Nanobody variants against a MerR family transcriptional regulator

The target is a MerR family transcriptional regulator, with this sequence: MEYSIGQAAEATGMTAPTLRYYENEGLLTARRHPSGRRYYSDDDLLWLQFIHHMRSTDMPVADLSRYVSLRRRGVEGAEGELLEIMRKHERHLTEKLAHYQTNLDLVRHKISMYEDQLKGRDADLFELYKECRCDDKAGVPGESPQCGSDSADVSSRDAQLLQTGESRGSSAL

The starting nanobody, numbered sequentially along its chain, is: QLQLVESGGGLVQAGGSMRLSCAASRNFGYGLVGWHRQAPGKQRELVAKILNEPTVYADSVKGRFTISRDNTKNTVYLQMNSLKVEDTAVYYCAAAGEGEEQIYWGQGTQVTVSS

Structure prediction before any mutation:
């Protein structure tokens, strides 16, 4: 099966410039007709997919080039080097997954916070109509009356610092 | 080692539709997957191939069959519409992983189209 560069790009979900880039980096040697036009086999497409996935996860070009070169030769005795190249990338991928998981957990926490804040606003609005007064402190002359800070804690110690959206949560990052 | 299991075959009347599934036992990346078929007394023939996108359809199935994949399930599908009696065959899934030379075959699923 022969594919043109346009057919190879379509089949792999890449762009023709990306395929040319991989050739220019020495990761794949394009086959050519006598006319000079590039063509690709099924095996070439499988290697392009592999190369693309390794590059998209930041495998160094040198490591990938070495791996592809060793595999294309079918070199017996190179299994140890092939294994070490893949173990290095496995460790890298494991670290990336851990970072993504940490960030996902952070995002989920912030989503939960904003969901609670939206519920709190609806509850605060409802509780404003139920606000009650507190009595003065008994037996202490001159003490001002206090009411609990239920839904009306808008002027309390941190209530005004909990302003929505403008800079609070985002600037903390 | 990759195992491929086809499912969804059976008996269907001409003009009907059927969907075949090919489930892989592990993630093999965006490897090349093909559906092949073998009618009684005939040679096995390619029906469709898919990499990231469909690459080939046999002329006899163009416009009637659609190959697709869901890599989150490690599964490739063949949607077969407007089925004809000549589509009667054992359908095989074949796959090769990214940067692999080994081709793996399923055991096949029978599709029978009655008139």
């Amino acid at each position: 099966m022969e594919y043109s560069i346009g057919q190879a790009a379509e089949a792999t979900g890449m762009t023709a410039p990306t395929l040319r880039y991989y050739e220019n980096e020495g990761l794949l040697t394009a086959r050519r007709h006598p006319s000079g036009r590039r063509y690709y086999s099924d095996d070439d497409l499988l290697w392009l997919q592999f190369i693309h996935h390794m590059r998209s996860t930041d495998m160094p070009v040198a490591d990938l080039s070495r791996y592809v070169s060793l595999r294309r030769r079918g070199v017996e005795g190179a299994e140890g080097e092939l294994l070490e190249i893949m173990r290095k990338h496995e460790r890298h991928l494991t670290e990336k997954l851990a970072h993504y998981q940490t960030n996902l957990d952070l995002v989920r926490h912030k989503i939960s916070m904003y969901e609670d804040q939206l519920k709190g606003r609806d509850a605060d609005l409802f509780e404003l109509y139920k606000e009650c007064r507190c009595d003065d402190k008994a037996g202490v002359p001159g003490e001002s009356p206090q009411c609990g800070s239920d839904s009306a804690d808008v002027s309390s110690r941190d209530a005004q610092l909990l302003q929505t959206g403008e800079s609070r949560g985002s600037s903390a990052l | 080692q990759l195992q491929l299991v086809e499912s969804g075959g059976g008996l269907v009347q001409a003009g009907g539709s059927m969907r075949l599934s090919c489930a892989a036992s592990r993630n093999f990346g965006y490897g090349l997957v093909g559906w092949h078929r073998q009618a009684p007394g005939k040679q096995r023939e390619l029906v469709a191939k898919i990499l990231n996108e469909p690459t080939v359809y046999a002329d006899s199935v163009k416009g009637r069959f659609t190959i697709s994949r869901d890599n989150t399930k490690n599964t490739v599908y063949l949607q077969m519409n407007s089925l004809k009696v000549e589509d009667t065959a054992v359908y095989y899934c074949a796959a090769a992983g990214e940067g692999e030379e080994q081709i793996y075959w399923g055991q096949g699923t029978q599709v029978t189209v009655s008139s």

All structures and outcomes here are computed rather than measured, with each effect judged by comparing predicted interfaces.

Step 1 changes the binder's tyrosine 30 to histidine in CDR1 and glutamate 101 to arginine in CDR3. Tyr30 rests against target His53, while Glu101 only grazes target Arg71. Our model suggests that the pair has little effect on recognition of the target, so the starting design remains the parent, the best design so far and the base for the next step. His30 keeps the contact with target His53, and Arg101 just reaches target Asp43. One ring probably substitutes for the other, and the new positive charge finds no firm partner.

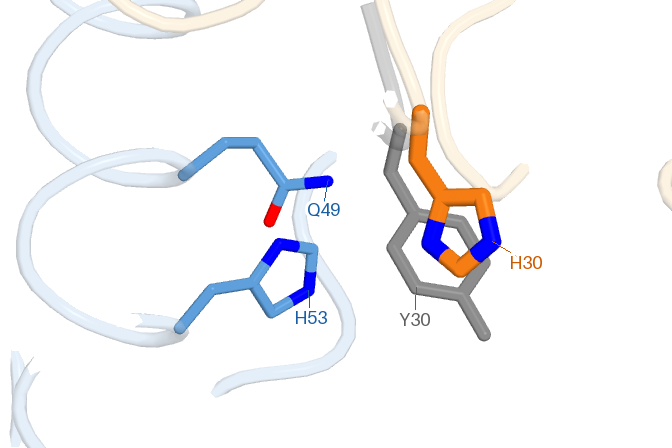
Tyrosine 30 to histidine beside target Gln49 and His53, with the old side chain gray, the new one orange and target residues blue. The close-ups each come from a single predicted structure, whose polar contacts are dashed; some don't hold up in repeat predictions, and the text doesn't count them.

Step 2 changes glutamate 98 to arginine and glutamate 100 to tyrosine, both in CDR3. Glu98 lies against target Gln49, Phe50 and His53 and hydrogen bonds to that histidine, while Glu100 brushes target Leu46 and Arg71. Think of the pair as a large downgrade to predicted binding, leaving the parent in place. The variant cannot be placed reliably on the target, so its contacts are unknown. Reversing the charge of the well-engaged Glu98 is the likelier cause, though neither mutation is tested alone.

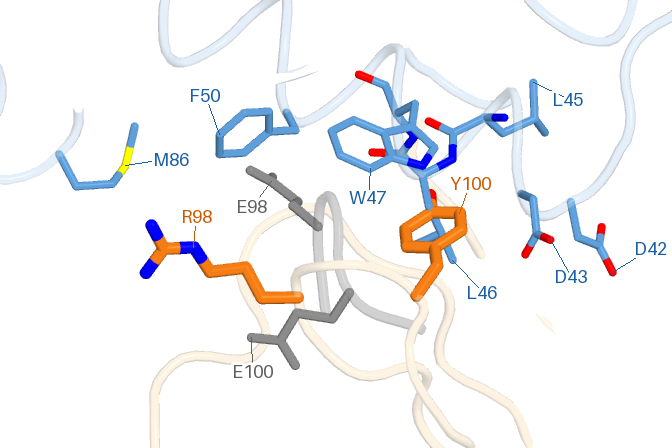
Glutamate 98 to arginine and glutamate 100 to tyrosine, laid onto the parent's pose, with target Asp42, Asp43, Leu45, Leu46, Trp47, Phe50 and Met86.

Step 3 changes leucine 32 to glycine in CDR1 and glutamate 53 to glycine in CDR2. Leu32 sits against target Asp42 and Leu46, and Glu53 shares a backbone hydrogen bond with target Ala11. The prediction places this variant far below the parent, and it is dropped. No dependable binding arrangement emerges. Losing the leucine plausibly leaves a gap over target Leu46, and the glycines may also loosen both loops.

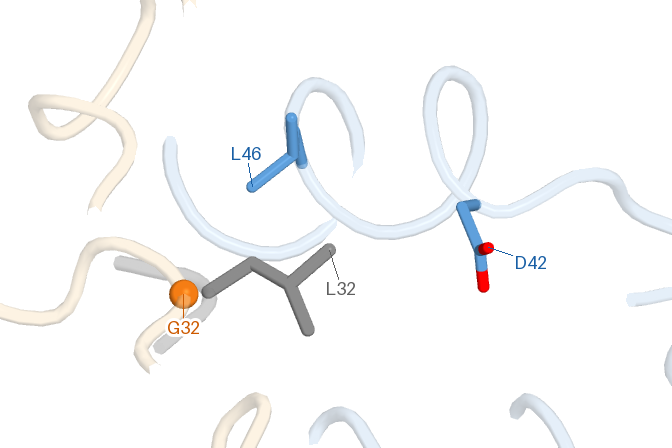
Leucine 32 to glycine, with target Asp42 and Leu46.

Step 4 changes alanine 96 to tyrosine in CDR3, where the small alanine lightly touches target Leu46. All told, the variant is predicted to bind more weakly, and the parent stays. Its position on the target is uncertain, so contacts cannot explain the loss. A broad, rigid ring may simply fit poorly here.

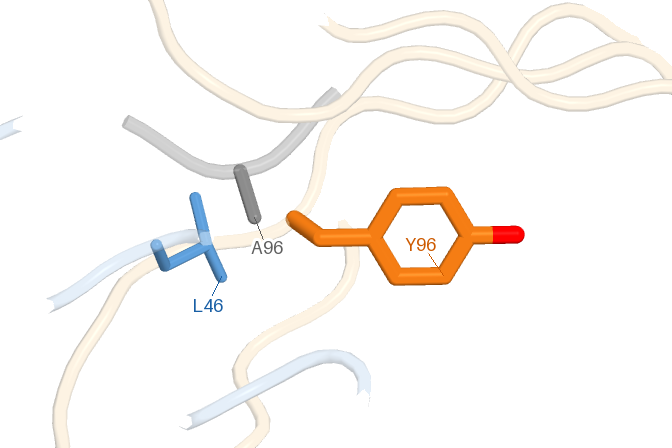
Alanine 96 to tyrosine, with target Leu46.

Step 5 changes glutamate 53 to serine and proline 54 to leucine in CDR2. Glu53 has its backbone bond to target Ala11, and Pro54 makes no consistent contact. Our model suggests that the pair enhances recognition, and the variant becomes the parent. Leu54 settles against target Tyr3 and Ala11, while Ser53 grazes target Glu10. Binder Asn52 gains hydrogen bonds to target Gln49 and the Ala11 backbone, although binder Leu51 gives up some packing. The leucine's nonpolar contact is a plausible source of the gain, but freeing the backbone from proline or removing a negative charge near target Glu10 could also contribute.

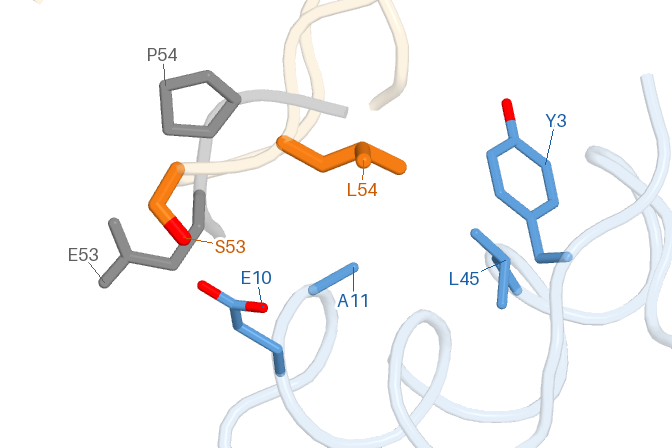
Proline 54 to leucine and glutamate 53 to serine, with target Tyr3, Glu10, Ala11 and Leu45.

Step 6 changes alanine 96 to lysine. The alanine still makes only marginal contact with target Leu46. Think of this as a neutral mutation for predicted binding, and it is not carried forward. Lys96 forms a salt bridge with target Asp43, but binder Tyr30 and Glu98 lose hydrogen bonds to target Gln49, and binder Val56 leaves target Met1. These losses may cancel the benefit of the charge pair.

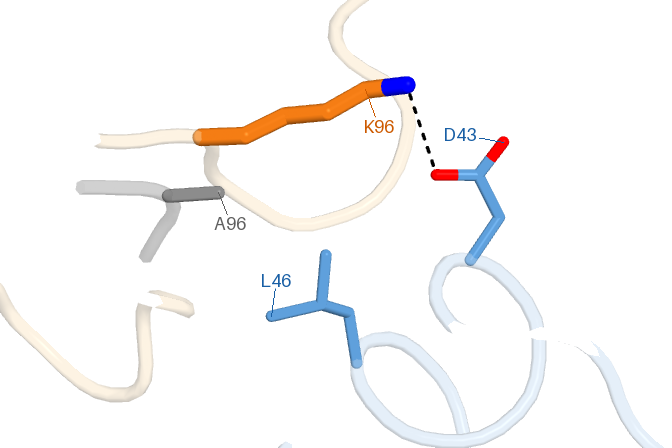
Alanine 96 to lysine, with target Asp43 and Leu46.

Step 7 changes glycine 31 to phenylalanine in CDR1 and glutamate 101 to tyrosine in CDR3. Gly31 skims target Leu46 and Gln49. In this parent, Glu101 forms a salt bridge with target Arg71 but also sits near the like charge of target Asp43. The prediction ranks the variant above the parent, which it replaces. Tyr101 lies against target Asp43 and Trp47 and hydrogen bonds to the tryptophan, whereas Phe31 has no lasting target contact. Trading repulsion for aromatic packing and a hydrogen bond probably outweighs the lost salt bridge, though Phe31 could help indirectly by shaping its loop.

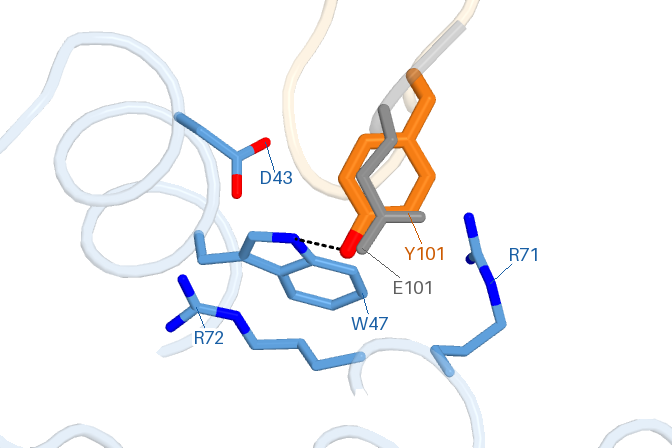
Glutamate 101 to tyrosine, with target Asp43, Trp47, Arg71 and Arg72.

Step 8 changes leucine 54 to phenylalanine in CDR2 and glycine 99 to leucine in CDR3. Leu54 touches target Tyr3 and Ala11, and the Gly99 backbone hydrogen bonds to target Arg71. All told, the variant is expected to bind about as well as the parent, which is kept. Phe54 extends to target Gln7 and Glu10, and Leu99 adds packing against target Trp47, Phe50 and Arg71 while keeping the backbone bond. Binder Ser53 loses a hydrogen bond to the target Glu10 backbone. Both sites appear to have room, but filling it brings no clear net benefit.

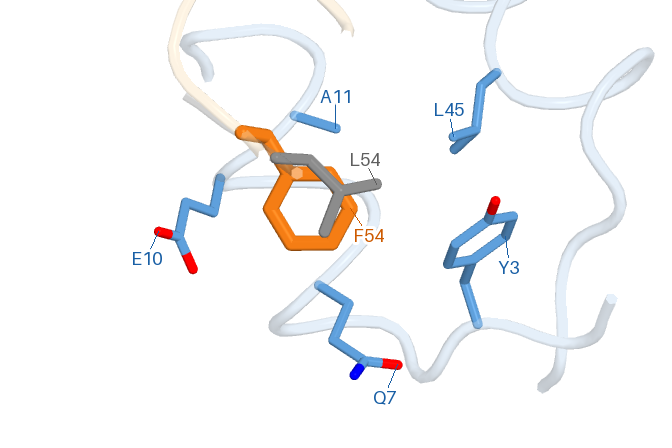
Leucine 54 to phenylalanine, with target Tyr3, Gln7, Glu10, Ala11 and Leu45.

Step 9 changes leucine 32 to tyrosine and leucine 54 to asparagine. Leu32 covers target Asp42 and Leu46, and Leu54 covers target Tyr3 and Ala11. The pair amounts to a large downgrade in modelled binding and is discarded. There is no trustworthy pose to inspect. Tyrosine may be too large at position 32, and polar asparagine may be a poor match for the patch under position 54. Both variants that replace Leu32 fare badly, though each carries a second mutation.

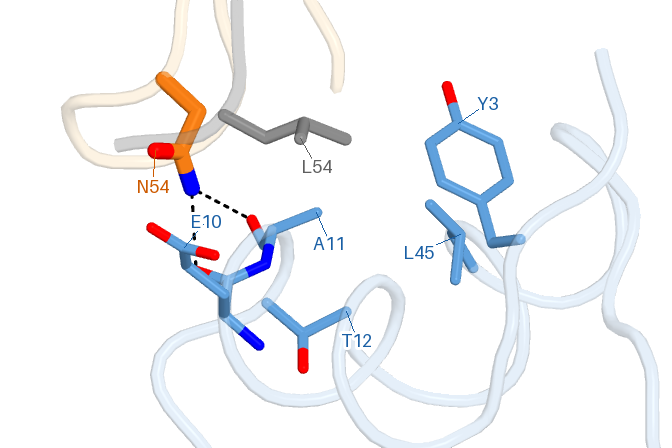
Leucine 54 to asparagine, with target Tyr3, Glu10, Ala11, Thr12 and Leu45.

Step 10 changes leucine 51 to valine in CDR2 and tyrosine 101 to serine in CDR3. Leu51 contacts target Ala11 and Leu45, and Tyr101 engages target Asp43 and Trp47. Our model suggests that the pair severely hinders recognition, so the parent stands. Val51 reaches target Ala11 but no longer Leu45, and Ser101 holds no regular contact. Binder Asn52 also loses its hydrogen bonds to target Ala11 and Gln49, gaining one to the Glu10 backbone. Both new side chains seem too short for their sites, and their shares of the loss cannot be separated.

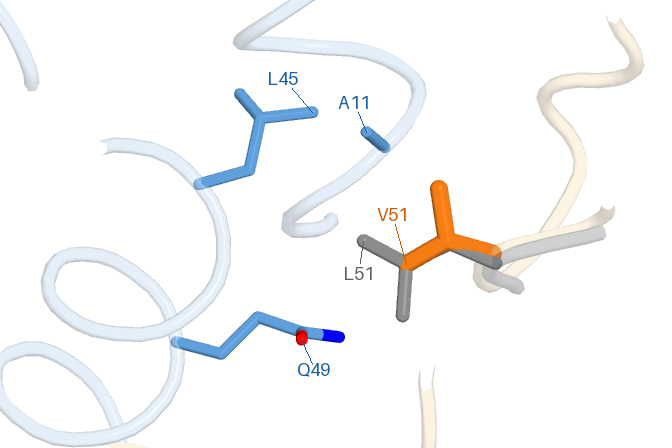
Leucine 51 to valine, with target Ala11, Leu45 and Gln49.

Step 11 changes serine 53 to arginine and glycine 99 to tryptophan. Ser53 hydrogen bonds to the backbone of target Glu10, and Gly99 bonds through its own backbone to target Arg71. The computed ranking puts the variant below the parent, and it is set aside. Arg53 makes a backbone bond with target Glu10, and Trp99 meets target Phe50, but the nanobody shifts and its Tyr101 loses hold of target Trp47. Since leucine is tolerated at position 99, the bulkier tryptophan may force the shift, although the arginine could share responsibility.

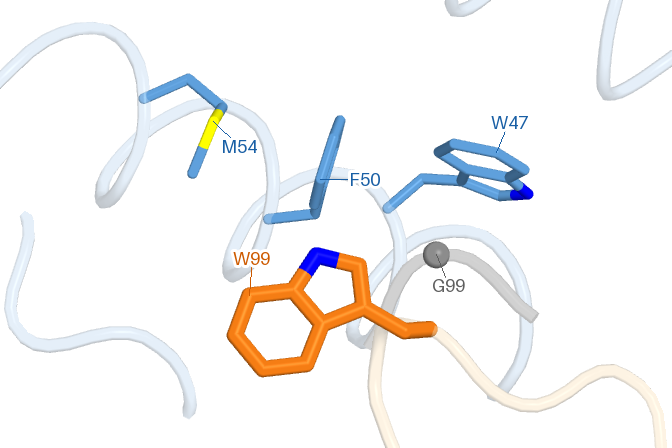
Glycine 99 to tryptophan, with target Trp47, Phe50 and Met54.

Step 12 changes tyrosine 30 to threonine. In the current parent, Tyr30 leans on target Gln49 and makes a backbone hydrogen bond to it. All told, predicted binding is about the same, and the tyrosine stays. Thr30 touches target His53 instead, and binder Gly99 recovers a backbone bond with target Leu46 that it has in the starting design. The aromatic ring appears dispensable.

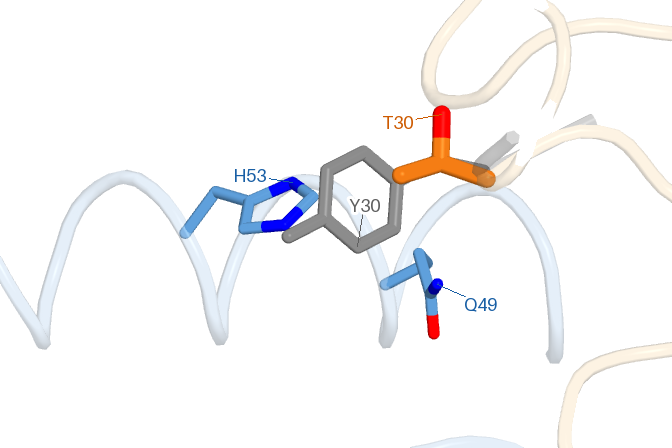
Tyrosine 30 to threonine, with target Gln49 and His53.

Step 13 changes tyrosine 30 to asparagine, again replacing the ring that lies against target Gln49. Think of it as neutral for expected binding, with no change of parent. Asn30 keeps the backbone bond to target Gln49, while binder Asn52 and Glu98 lose their hydrogen bonds to that residue. Binder Gly99 again bonds to the target Leu46 backbone. The contacts around target Gln49 seem to be exchangeable at little cost.

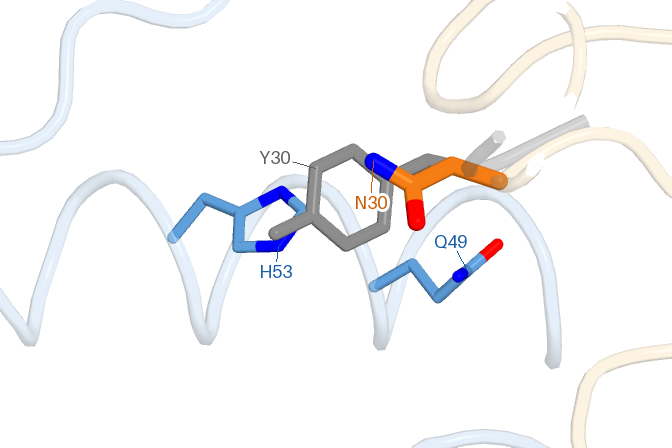
Tyrosine 30 to asparagine, with target Gln49 and His53.

Step 14 changes alanine 96 to lysine, now in a parent carrying Phe31 and Tyr101. As before, the alanine only brushes target Leu46. The prediction places the variant above the parent, and it is carried forward. Lys96 forms a salt bridge with target Asp43 and this time also lies along Leu46. Binder Glu98 gains packing against target Leu46 and Trp47, and binder Ser53 gains a backbone bond with target Glu10, while binder Tyr30 and Asn52 lose their bonds to target Gln49. The contrast with step 6 shows that the lysine's value depends on the surrounding sequence. One possibility is that the earlier Glu101 competes for its charge, whereas Tyr101 lets it settle against the target.

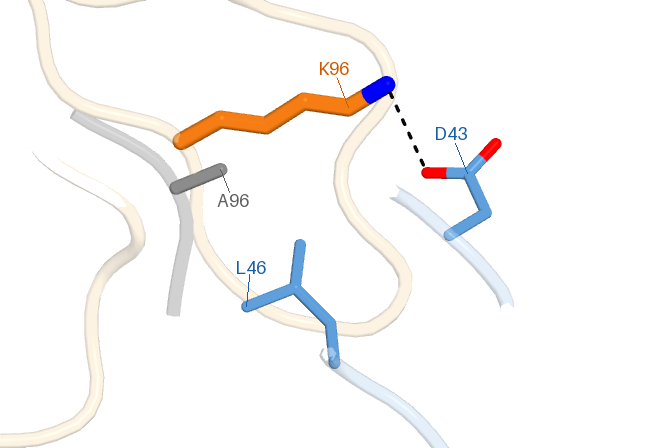
Alanine 96 to lysine, with target Asp43 and Leu46.

Step 15 changes serine 53 to arginine and leucine 54 to isoleucine. Ser53 touches target Glu10 and shares a backbone bond with it, and Leu54 now spans target Tyr3, Gln7, Glu10 and Ala11. All told, the variant is predicted to bind more weakly, and it is not kept. Arg53 scarcely meets target Glu10, Ile54 retains only target Glu10 and Ala11, and binder Lys49 loses a hydrogen bond to target Tyr3. Isoleucine branches closer to the backbone, which may limit its reach here. Arg53 also appears in the weaker variant of step 11, so it remains a suspect.

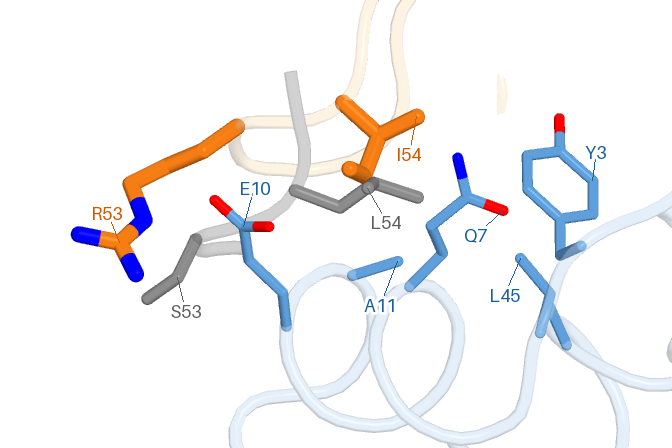
Leucine 54 to isoleucine and serine 53 to arginine, with target Tyr3, Gln7, Glu10, Ala11 and Leu45.

Step 16 changes tyrosine 30 to valine in CDR1 and asparagine 52 to phenylalanine in CDR2. Tyr30 now only skims target Leu46, Gln49 and His53, and Asn52 rests on target Ala11. Our model suggests that the pair greatly hinders recognition, and the parent is retained. Val30 stays peripheral, and Phe52 contacts target Ala11 and Thr12. Its neighbors suffer, however: Leu51 leaves target Ala11, Ser53 loses its backbone bond to target Glu10, and Leu54 leaves target Gln7. Because position 30 accepts several other residues, the likelier cause is the large ring at position 52 disturbing CDR2.

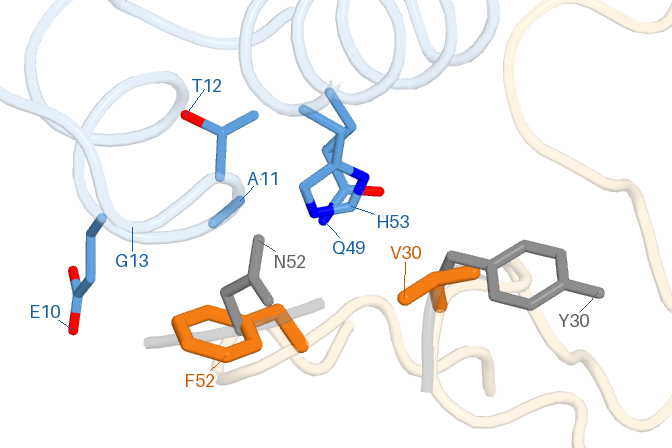
Asparagine 52 to phenylalanine and tyrosine 30 to valine, with target Glu10, Ala11, Thr12, Gly13, Gln49 and His53.

The best design overall comes from step 14. It combines glycine 31 to phenylalanine, glutamate 53 to serine, proline 54 to leucine, alanine 96 to lysine and glutamate 101 to tyrosine. It ranks far above the start in predicted binding, and its interface is modelled with confidence.

Its sequence is: QLQLVESGGGLVQAGGSMRLSCAASRNFGYFLVGWHRQAPGKQRELVAKILNSLTVYADSVKGRFTISRDNTKNTVYLQMNSLKVEDTAVYYCAAKGEGEYQIYWGQGTQVTVSS

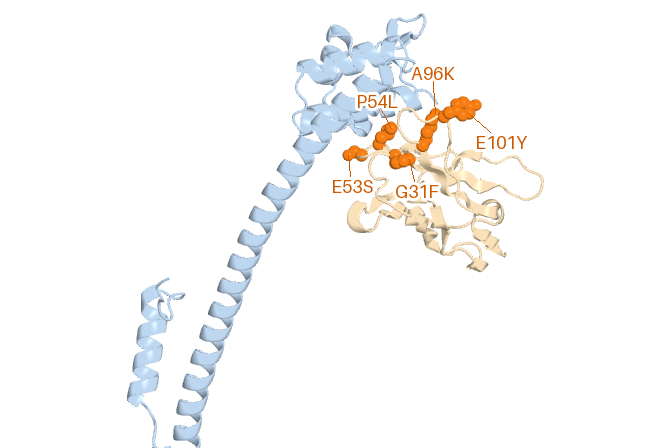
The whole final complex, with the target pale blue, the binder pale orange and the side chains that differ from the start as orange spheres.

The predictions favor a binder that covers two areas of this target. Over target Tyr3, Gln7, Glu10, Ala11 and Leu45, they favor a CDR2 with nonpolar side chains of sufficient reach: leucine at position 51 and leucine or phenylalanine at 54, with small, polar Asn52 and Ser53 between them. Alongside, binder Lys49 pairs with target Asp42 and hydrogen bonds to target Tyr3, and binder Val56 touches target Met1, though neither position is varied. Over target Asp42, Asp43, Leu46, Trp47 and Arg71, they favor packing combined with matched charges. That means leucine at binder position 32 against target Leu46, lysine at 96 facing target Asp43, tyrosine at 101 against target Trp47, and glutamate at 98, which in the best design forms a salt bridge with target Arg71.

Binder position 30 looks permissive, and position 99 accepts glycine or leucine. The predictions disfavor tyrosine at 96. On the less certain evidence of paired mutations, they also disfavor glycine or tyrosine at 32, shorter side chains at 51 and 101, phenylalanine at 52, arginine at 53 or 98, asparagine or isoleucine at 54, and tryptophan at 99. They favor chemical fit over added bulk, and a mutation that looks neutral in one parent can be worth repeating once its neighbors change.